A glutamate sat on a strand in the middle of this binding site, with an antibody lysine pairing with its charge, an aspartate close by and a phenylalanine hydrogen-bonded to it through the backbone. It belonged to the target, a DUF3293 domain-containing protein from Vibrio, and the binder was an antibody Fv with a heavy chain (HC) and a light chain (LC). All structures and binding outcomes here were predicted by a model, and none was measured.

Target sequence: MNIDSQLWAAYSDPYFRFSDEYSCDSFAIITAWNPSSHLLPKDENKRKNQQLSQEINHNYSVEVLVGDKTFSWVEESFAVEMSESHAIWLARKFGQNAIYFVEGEMLYLISCLEDNTKLALGDWRIRCR

Starting antibody: VH: QVQLQESGPGLVKPSETLSLTCTVSGFPLRYKSMHWVRQAPGKGLEWLGVINNRRKPYYNTPFTSRLTISVDTSKNQFSLKLSSVTAADTAVYYCARRDFITLAHWGQGTLVTVSS VL: EIVLTQSPDFQSVTPKEKVTITCRASQSVELFLHWYQQKPDQSPKLLIKHVSTLESGIPSRFSGSGSGTDFTLTINSLEAEDAATYYCQQKDKGLITFGQGTKLEIK

Structure prediction before any mutation:
Amino acid sequence: MNIDSQLWAAYSDPYFRFSDEYSCDSFAIITAWNPSSHLLPKDENKRKNQQLSQEINHNYSVEVLVGDKTFSWVEESFAVEMSESHAIWLARKFGQNAIYFVEGEMLYLISCLEDNTKLALGDWRIRCR
Amino acid sequence: QVQLQESGPGLVKPSETLSLTCTVSGFPLRYKSMHWVRQAPGKGLEWLGVINNRRKPYYNTPFTSRLTISVDTSKNQFSLKLSSVTAADTAVYYCARRDFITLAHWGQGTLVTVSS
Amino acid sequence: EIVLTQSPDFQSVTPKEKVTITCRASQSVELFLHWYQQKPDQSPKLLIKHVSTLESGIPSRFSGSGSGTDFTLTINSLEAEDAATYYCQQKDKGLITFGQGTKLEIK
């Protein structure tokens, strides 16, 4: 299975608003909102993120908003210290098509589907607002 | 279900220390930022401070010398202490959990009156 | 230190009218301006986040607009239950500030 090319293009231009300072050499950005890229009611998305939050409550994490350049839409997400493979596994559990992963300064967009696509997006800090 | 409940004395004498506790349930406290906000009678909302997801407190500037915010994760409790109170500290005190950059969950508030 | 100044402080309003409340920031807060509603003897309730995004369960008669330093909350067809005090809020470097509030009363 592949991620739809229009969805992938949209995922390739993310912007981030961290709720607190986050200092970590390697971390994932994951959400439980809108599994399989299907829009859900806001109450259901909040419940799914509560479940994800419980799965990561032992990890070093911070709340982060992921959206387009103007934040005309957003997904409530978490920056979480964990391995790339663990992050992919966890995202799949919540039906997510993709995650972001930061390694050093580099931001990656990583497919959670069978295509194993990993795209470098440059310095993650340039996308923080 | 997220629940926040403030508790403490309703009356505090001038020059004494106001102590409040916020008991939380429905979510784990680890790595959560918790805030205190107050409202004097007939007045607006005044942010007092936060204890962040790393258990580090930050206080609004007027309160830095008098305010202490702390957390006890084993009891699911956040605490506020405000020393050297005066009648100006009479207010309803709220605890609130920040979700991302907004205060989405509020306790019901507890009135504290500073009077001799 | 970012100061939020709301206008008006008080407004007496008639049901079904359109109501507009403004919030001006002393410095740009970009799109990170939020609105709260507080009914008498109740805790504040988050109404709108990120300028224009309605919180879950908030009626569509509420809307928000603006960017940078000038923001507006609009109630398109006022209901009696909307009699409340409205606050804008921002967060900068861990510090939260509220506007002074705008009280709406129903005639």
């Amino acid at each position: 299975m592949n991620i739809d090319s229009q969805l992938w293009a949209a995922y390739s231009d993310p912007y981030f608003r961290f709720s607190d300072e986050y200092s970590c050499d390697s971390f994932a950005i994951i959400t439980a909102w809108n599994p399989s890229s299907h829009l859900l009611p806001k109450d259901e998305n909040k419940r799914k993120n509560q479940q994800l939050s419980q799965e990561i409550n032992h990890n070093y994490s911070v709340e982060v908003l992921v959206g387009d350049k103007t934040f005309s839409w957003v997904e409530e997400s978490f920056a979480v210290e964990m391995s790339e493979s663990h992050a992919i596994w966890l995202a799949r559990k919540f039906g997510q098509n993709a995650i972001y992963f930061v390694e050093g300064e580099m931001l990656y967009l990583i497919s959670c589907l069978e295509d194993n696509t990993k795209l470098a997006l440059g310095d993650w800090r340039i996308r923080c607002r | 279900q997220v629940q926040l409940q403030e508790s403490g004395p309703g009356l505090v004498k001038p020059s004494e220390t106001l102590s409040l506790t916020c008991t939380v349930s429905g979510f784990p406290l680890r790595y959560k930022s918790m805030h205190w906000v107050r409202q004097a009678p007939g007045k607006g909302l005044e942010w007092l401070g936060v204890i962040n997801n790393r258990r580090k407190p930050y206080y609004n500037t007027p309160f830095t010398s008098r305010l202490t915010i702390s957390v006890d994760t084993s009891k699911n409790q956040f605490s506020l202490k405000l020393s050297s109170v005066t009648a100006a500290d009479t207010a309803v005190y709220y605890c609130a959990r920040r979700d991302f950059i907004t205060l989405a969950h509020w306790g019901q508030g507890t009135l504290v009156t500073v009077s001799s | 230190e970012i100061v939020l100044t709301q206008s008006p402080d008080f407004q007496s309003v008639t049901p079904k009218e359109k109501v507009t409340i403004t919030c001006r920031a002393s410095q740009s807060v970009e799109l990170f301006l939020h609105w709260y509603q507080q009914k008498p003897d109740q805790s504040p309730k988050l109404l709108i986040k990120h300028v224009s995004t309605l919180e879950s369960g908030i009626p569509s008669r509420f809307s928000g607009s603006g960017s940078g330093t000038d923001f507006t909350l609009t109630i398109n067809s006022l209901e009696a239950e909307d009699a409340a005090t409205y606050y804008c809020q921002q967060k900068d470097k861990g510090l939260i500030t509220f506007g002074q509030g705008t009280k709406l009363e129903i005639k």

Numbering runs sequentially along each chain, without an antibody numbering scheme, and that glutamate was target Glu63. Each variant was built on and compared with the template, meaning the best design up to that point.

## Variant 1: HC Pro28 and Arg98

Swapping HC proline 28 to serine and HC arginine 98 to glycine was predicted to diminish binding sharply. In the template, Pro28 in CDR-H1 rested against target Asn57, and Arg98 in CDR-H3 formed a salt bridge with target Asp20. Glycine has no side chain to make that bridge, and both swaps could loosen their loops. The model could not place the variant reliably, so these remained possible causes, and the template stayed.

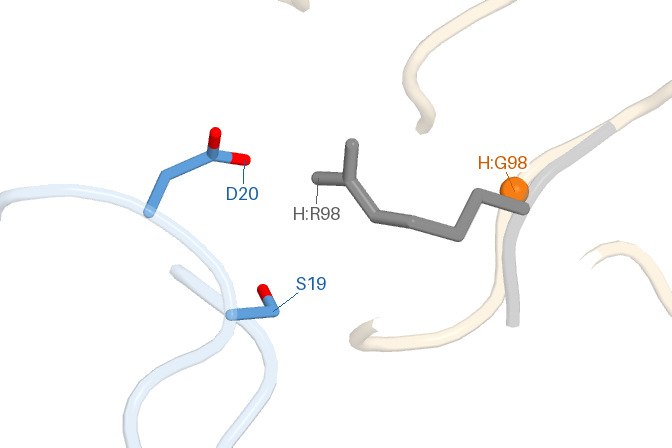
HC arginine 98 to glycine, overlaid on the template's pose, with the old side chain in gray, the new residue in orange and target Ser19 and Asp20 in blue. Dashes in these pictures mark polar contacts in a single prediction; a bond that most other predictions lack is treated as absent in the text.

## Variant 2: HC Asp99, LC Phe32 and Lys49

HC aspartate 99 to lysine, LC phenylalanine 32 to alanine and LC lysine 49 to tyrosine were together predicted to be highly damaging. Asp99 in CDR-H3 had sat near target Glu63, and Phe32 in CDR-L1 had lain against target Arg17 and Phe71. Framework Lys49 had paired with target Glu76, despite the like charge of target Lys46 nearby. No dependable pose emerged, but losing both an aromatic surface and a salt bridge could have been costly.

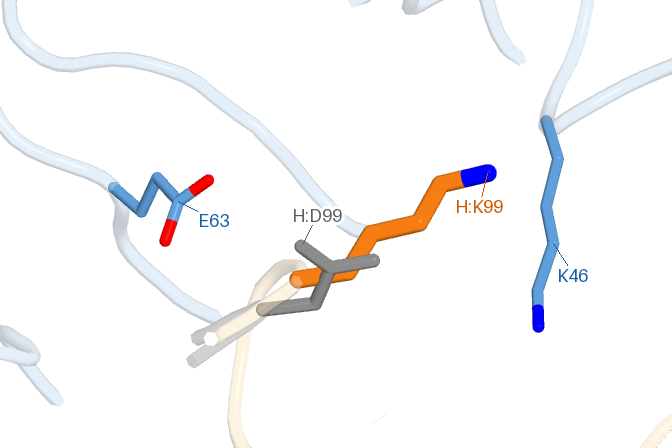
HC aspartate 99 to lysine, overlaid on the template's pose, with target Lys46 and Glu63.

## Variant 3: HC Arg98

With HC arginine 98 to phenylalanine as its only swap, the antibody was far less likely to bind, by the model. Its position on the target was uncertain, but the cost clearly belonged to this residue. A rigid, uncharged ring cannot form a salt bridge with target Asp20, and it probably suited the acidic surroundings poorly.

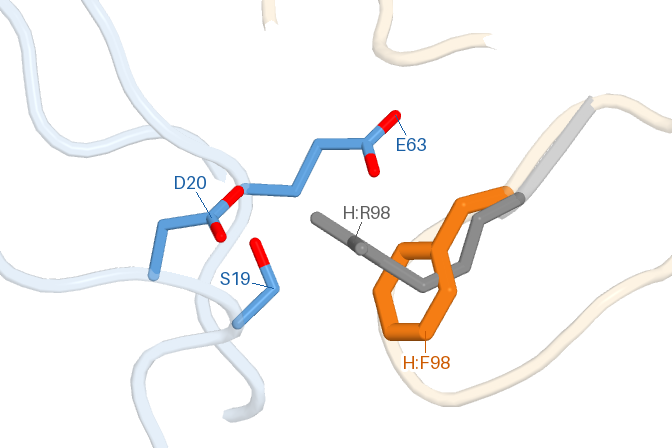
HC arginine 98 to phenylalanine, superimposed on the template's pose, with target Ser19, Asp20 and Glu63.

## Variant 4: HC Arg30 and Asp99

Combining HC arginine 30 to threonine with HC aspartate 99 to lysine was predicted to be strongly deleterious. Arg30 in CDR-H1 had leaned on target His58, which a short threonine might not reach. Lysine at HC 99 looked like a natural partner for target Glu63, yet both variants carrying it fared badly and lacked a trustworthy pose. Neither tested it alone.

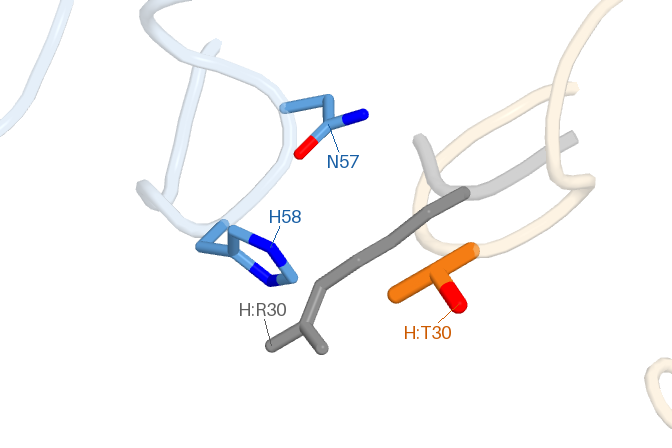
HC arginine 30 to threonine, laid over the template's pose, with target Asn57 and His58.

## Variant 5: HC Ile101 and LC His50

HC isoleucine 101 to threonine, paired with LC histidine 50 to threonine, was predicted to diminish binding. Ile101 in CDR-H3 had made a hydrophobic contact with target Leu65, while His50 in CDR-L2 only grazed target Leu65 and Val74. Small, polar threonines may have covered this greasy patch less well, though the model settled on no clear arrangement.

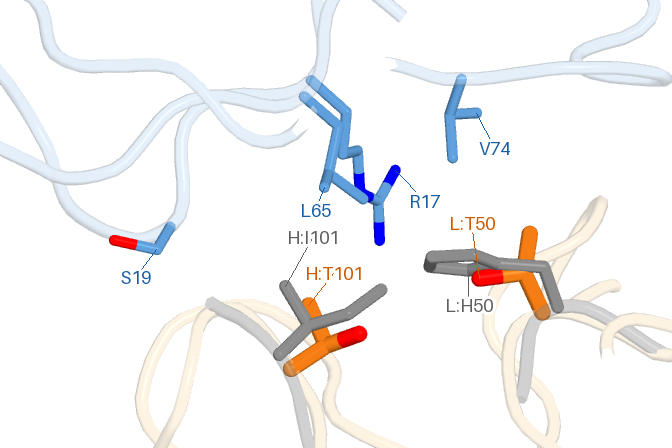
HC isoleucine 101 and LC histidine 50, each swapped to threonine and overlaid on the template's pose, with target Arg17, Ser19, Leu65 and Val74.

## Variant 6: HC Asp99

On its own, HC aspartate 99 to histidine was predicted to be deleterious, so the starting design remained the template. The swap removed a negative charge beside target Glu63, which might have been expected to help. The old contacts did not explain the result, and the new ones were uncertain. One possibility is that aspartate helped hold CDR-H3 in shape.

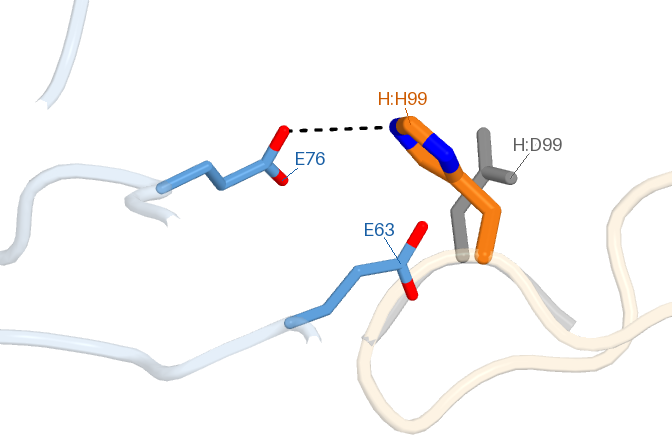
HC aspartate 99 to histidine, with target Glu63 and Glu76.

## Variant 7: LC Thr53

Trimming LC threonine 53 to serine was predicted to boost binding, and this variant became the template. The swap removed a methyl group from CDR-L2 while keeping the hydroxyl. Both residues made only glancing contact with target Lys42, so the contacts offered no clear reason for the gain.

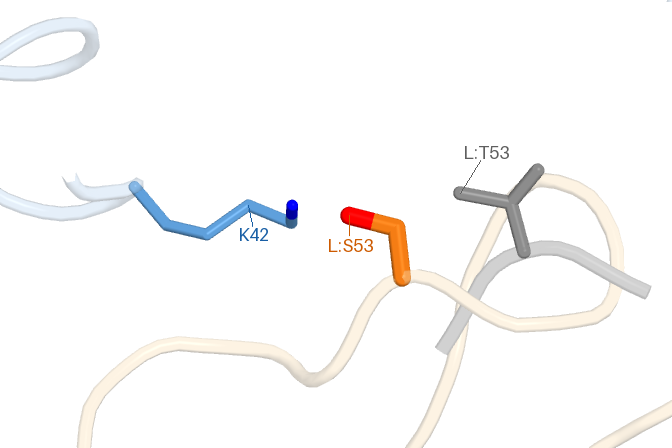
LC threonine 53 to serine, with target Lys42.

## Variant 8: LC Leu31

LC leucine 31 to isoleucine was predicted to be advantageous and was carried forward. Before and after the swap, this CDR-L1 residue sat against the ring of target Phe71. Isoleucine branches closer to the backbone, which may have given a better fit to the same partner.

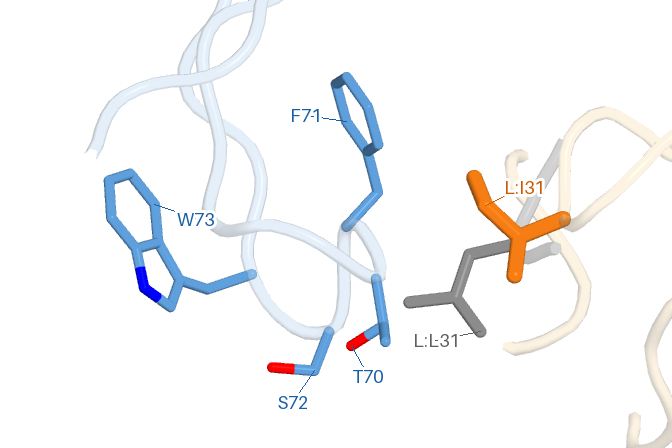
LC leucine 31 to isoleucine, with target Thr70, Phe71, Ser72 and Trp73.

## Variant 9: HC Arg54, Arg98 and Ile101

Three HC swaps came together: arginine 54 to leucine, arginine 98 to threonine and isoleucine 101 to phenylalanine. The result was more likely to bind, by the model, and became the template.

Leu54 in CDR-H2 kept the contact with target Tyr60 and added target Glu21. Where Ile101 had met target Ser19 and Leu65, the broader Phe101 also reached Arg17 and Phe18. Thr98 gave up the salt bridge to target Asp20 and a hydrogen bond to the Ser19 backbone, and merely brushed Glu63.

Elsewhere, HC Asn52 and Asn53 gained hydrogen bonds to target Glu21, and LC Glu30 paired with target Arg17. Backbone hydrogen bonds from LC Leu54 to target Lys42 and from LC Lys91 to target Arg17 disappeared. The wider packing plausibly outweighed the losses, but no single swap could take the credit.

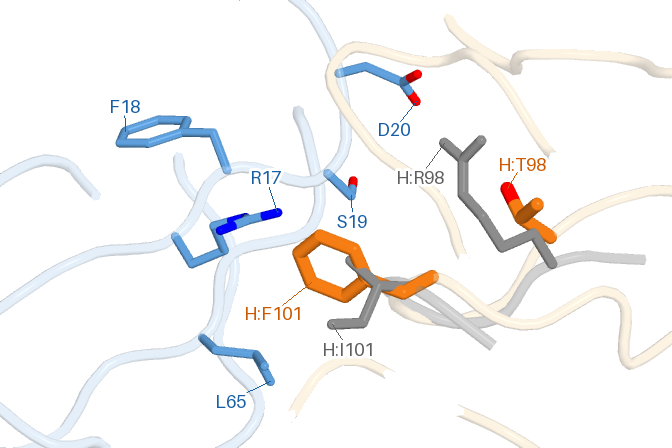
HC isoleucine 101 to phenylalanine and arginine 98 to threonine, with target Arg17, Phe18, Ser19, Asp20 and Leu65.

## Variant 10: LC Glu30, Phe32 and Ser53

On the LC, glutamate 30 to arginine, phenylalanine 32 to leucine and serine 53 to threonine were jointly predicted to be damaging, and none was kept. Glu30 in CDR-L1 had formed salt bridges with target Arg17 and Arg129, whereas arginine put a positive charge beside Arg17. Leu32 still touched target Arg17 but lost Leu65 and Phe71. Thr53 met target Lys42 without serine's hydrogen bond. Each change could have contributed.

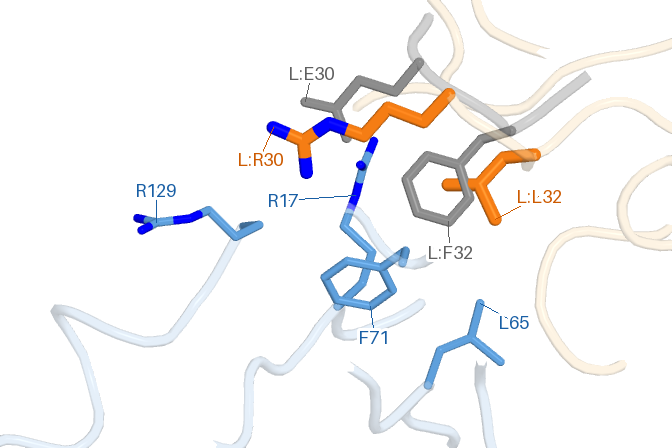
LC phenylalanine 32 to leucine and glutamate 30 to arginine, with target Arg17, Leu65, Phe71 and Arg129.

## Variant 11: HC Thr98 and LC Ser53

HC threonine 98 to arginine and LC serine 53 to tryptophan were together predicted to boost binding, and both entered the template. Arg98 recovered its salt bridge with target Asp20 and its hydrogen bond to the Ser19 backbone. Trp53 traded a hydrogen bond to target Lys42 for broad contact with target Trp33, Lys42, Val74 and Glu76, a spread that suits a large, flat ring.

Either swap or both could have driven the gain. It came despite HC Asn52 parting from target Glu21, HC Phe100 from target Phe78, and LC His50 from target Leu65.

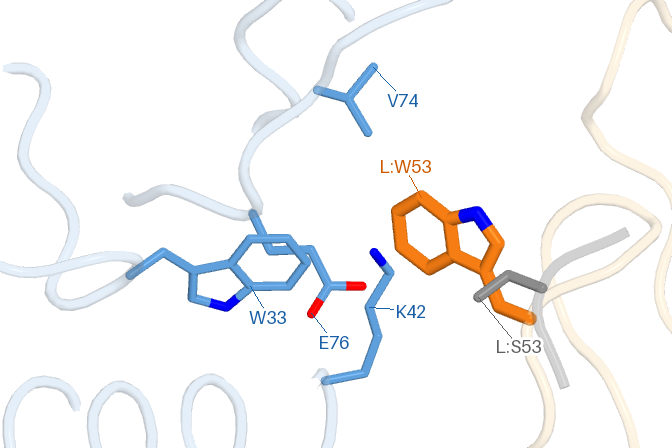
LC serine 53 to tryptophan, with target Trp33, Lys42, Val74 and Glu76.

## Variant 12: HC Tyr31 and Arg98

Changing HC tyrosine 31 to asparagine and HC arginine 98 to glycine left the antibody less likely to bind, by the model. Tyr31 in CDR-H1 had lain against target Asn59 and Tyr60. Asparagine instead hydrogen-bonded to target Ser61 and the backbones of Asn57 and Asn59. Gly98 lost the links to target Ser19 and Asp20.

Among other shifts, LC His50 gained contacts with target Leu65 and Glu76, while HC Asn53 and Tyr58 lost their bonds to target Glu21. The new interactions apparently did not repay what was lost, and the template stood.

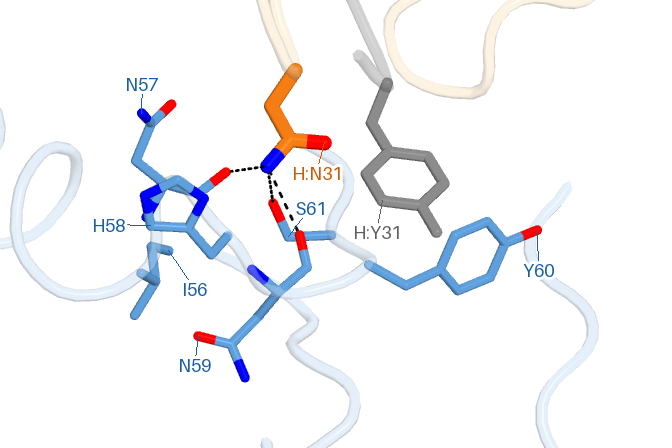
HC tyrosine 31 to asparagine, with the target stretch from Ile56 to Ser61.

## Variant 13: HC Tyr31 and Phe100, LC Trp53

HC tyrosine 31 to leucine, HC phenylalanine 100 to proline and LC tryptophan 53 to proline were predicted to be severely damaging as a set. Phe100 in CDR-H3 had covered target Glu63, Val64, Leu65, Glu76 and Ser77, and made a backbone hydrogen bond to Glu63. Every swap removed an aromatic side chain from the interface, and proline also restricts the backbone and lacks an amide hydrogen. With no reliable pose, these likely costs could not be separated.

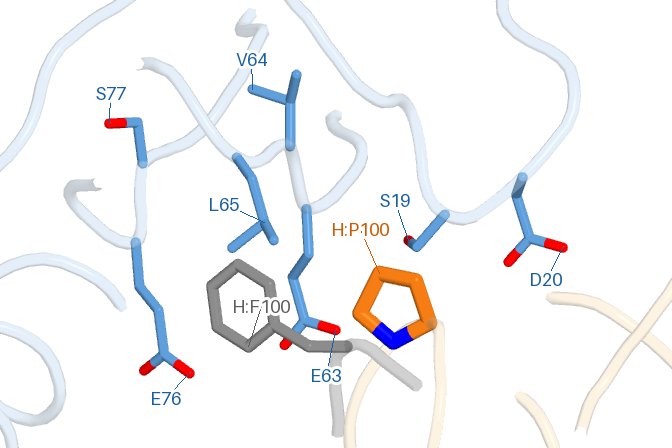
HC phenylalanine 100 to proline, overlaid on the template's pose, with target residues including Glu63, Val64, Leu65, Glu76 and Ser77.

## Variant 14: HC Pro28

HC proline 28 to threonine was predicted to be neutral, and the template kept its proline. Contact with target Asn57 dwindled to a light touch, which suggested that it contributed little.

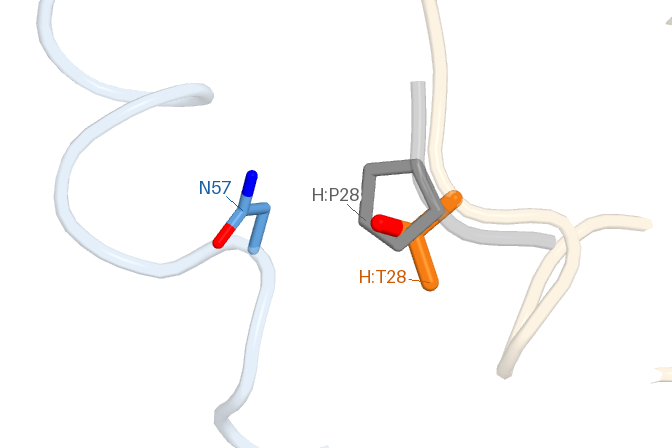
HC proline 28 to threonine, with target Asn57.

## Variant 15: HC Arg98 and LC Trp53

Swapping HC arginine 98 to glutamate and LC tryptophan 53 to serine was predicted to diminish binding. Glu98 placed a negative charge near target Asp20 and Glu63, probably turning attraction into repulsion. Ser53 regained its hydrogen bond to target Lys42 but lost the ring's broad coverage. Among several changes elsewhere, LC Glu30 lost its salt bridge with target Arg17. Neither swap was retained.

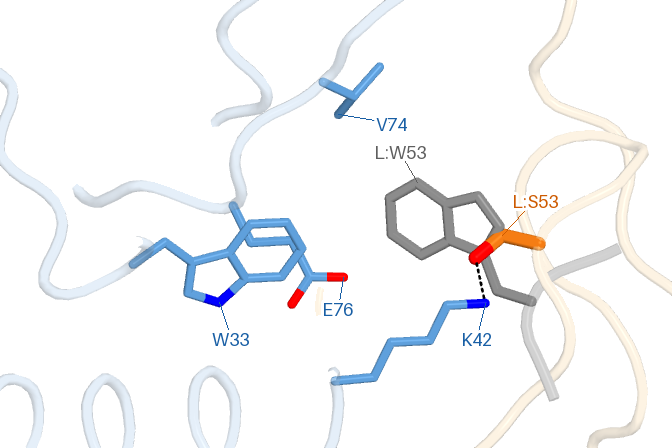
LC tryptophan 53 to serine, with target Trp33, Lys42, Val74 and Glu76.

## Variant 16: HC Tyr58

HC tyrosine 58 to methionine was predicted to be tolerated, with no real change, and was not adopted. This CDR-H2 tyrosine had hydrogen-bonded to target Glu21, while methionine found no lasting partner on the target. The bond seemed dispensable, perhaps because water could replace it.

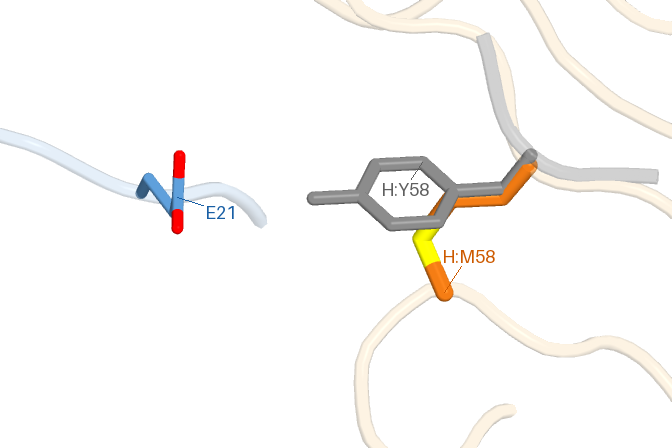
HC tyrosine 58 to methionine, with target Glu21.

## Variant 17: HC Tyr31 and Phe100

With HC tyrosine 31 to phenylalanine and HC phenylalanine 100 to valine, the antibody was much less likely to bind, by the model. Phe31 preserved the contacts with target Asn59 and Tyr60. Val100 kept the backbone hydrogen bond and contact with target Glu63 but no longer reached Val64, Leu65, Glu76 or Ser77. That lost coverage was the likelier cause, although neither swap was tested alone. A regained bond from HC Asn52 to target Glu21 did not compensate.

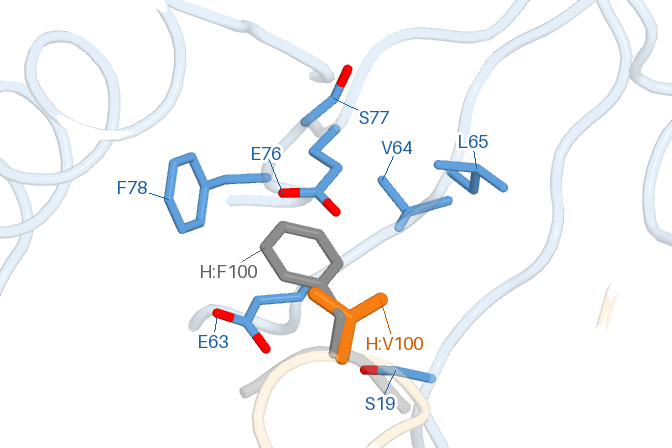
HC phenylalanine 100 to valine, with target residues including Glu63, Val64, Leu65, Glu76, Ser77 and Phe78.

## What the predictions favored

The best design overall was variant 11, which was far more likely to bind than the start, by the model. It carried HC arginine 54 to leucine, HC isoleucine 101 to phenylalanine, LC leucine 31 to isoleucine and LC threonine 53 to tryptophan, and its interface was predicted with confidence.

Its sequence: VH: QVQLQESGPGLVKPSETLSLTCTVSGFPLRYKSMHWVRQAPGKGLEWLGVINNLRKPYYNTPFTSRLTISVDTSKNQFSLKLSSVTAADTAVYYCARRDFFTLAHWGQGTLVTVSS VL: EIVLTQSPDFQSVTPKEKVTITCRASQSVEIFLHWYQQKPDQSPKLLIKHVSWLESGIPSRFSGSGSGTDFTLTINSLEAEDAATYYCQQKDKGLITFGQGTKLEIK

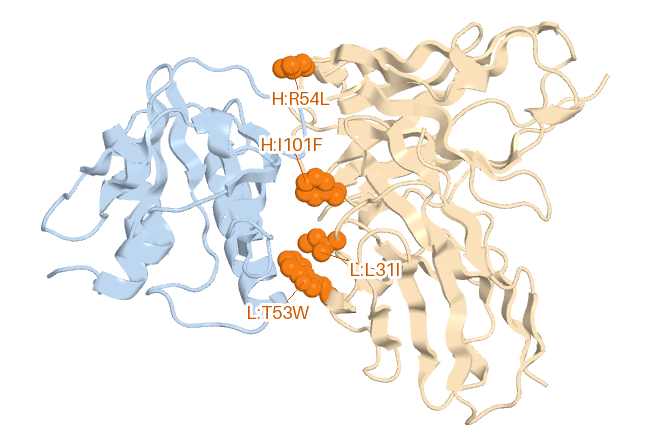
The whole final complex, with the target in pale blue, the antibody in pale orange and the side chains that differ from the start as orange spheres.

The predictions favored broad aromatic coverage of the target's strands and their neighbors. HC Phe100 lay across target Glu63 to Leu65, HC Phe101 and LC Phe32 met target Arg17 and Leu65, and LC Trp53 covered the patch around target Trp33 and Val74. A ring at HC 31 and leucine at HC 54 met target Tyr60. The evidence for these came from combined swaps, whereas the preference for isoleucine over leucine at LC 31, beside target Phe71, was tested alone.

Around that core, the model favored complementary charges: HC Arg98 for target Asp20, LC Glu30 for target Arg17 and LC Lys49 for target Glu76. Threonine at HC 98 also appeared in an improved variant, so that salt bridge was not indispensable. Charge matching had its limits too, since aspartate at HC 99 was preferred to histidine despite its acidic neighbor. HC 28 and HC 58 each tolerated a substitution.

The predictions argued against phenylalanine at HC 98, and against combinations with glycine or glutamate there, lysine at HC 99 or arginine at LC 30. They also disfavored every variant that replaced the rings at HC 100, LC 32 or LC 53 with smaller side chains or proline.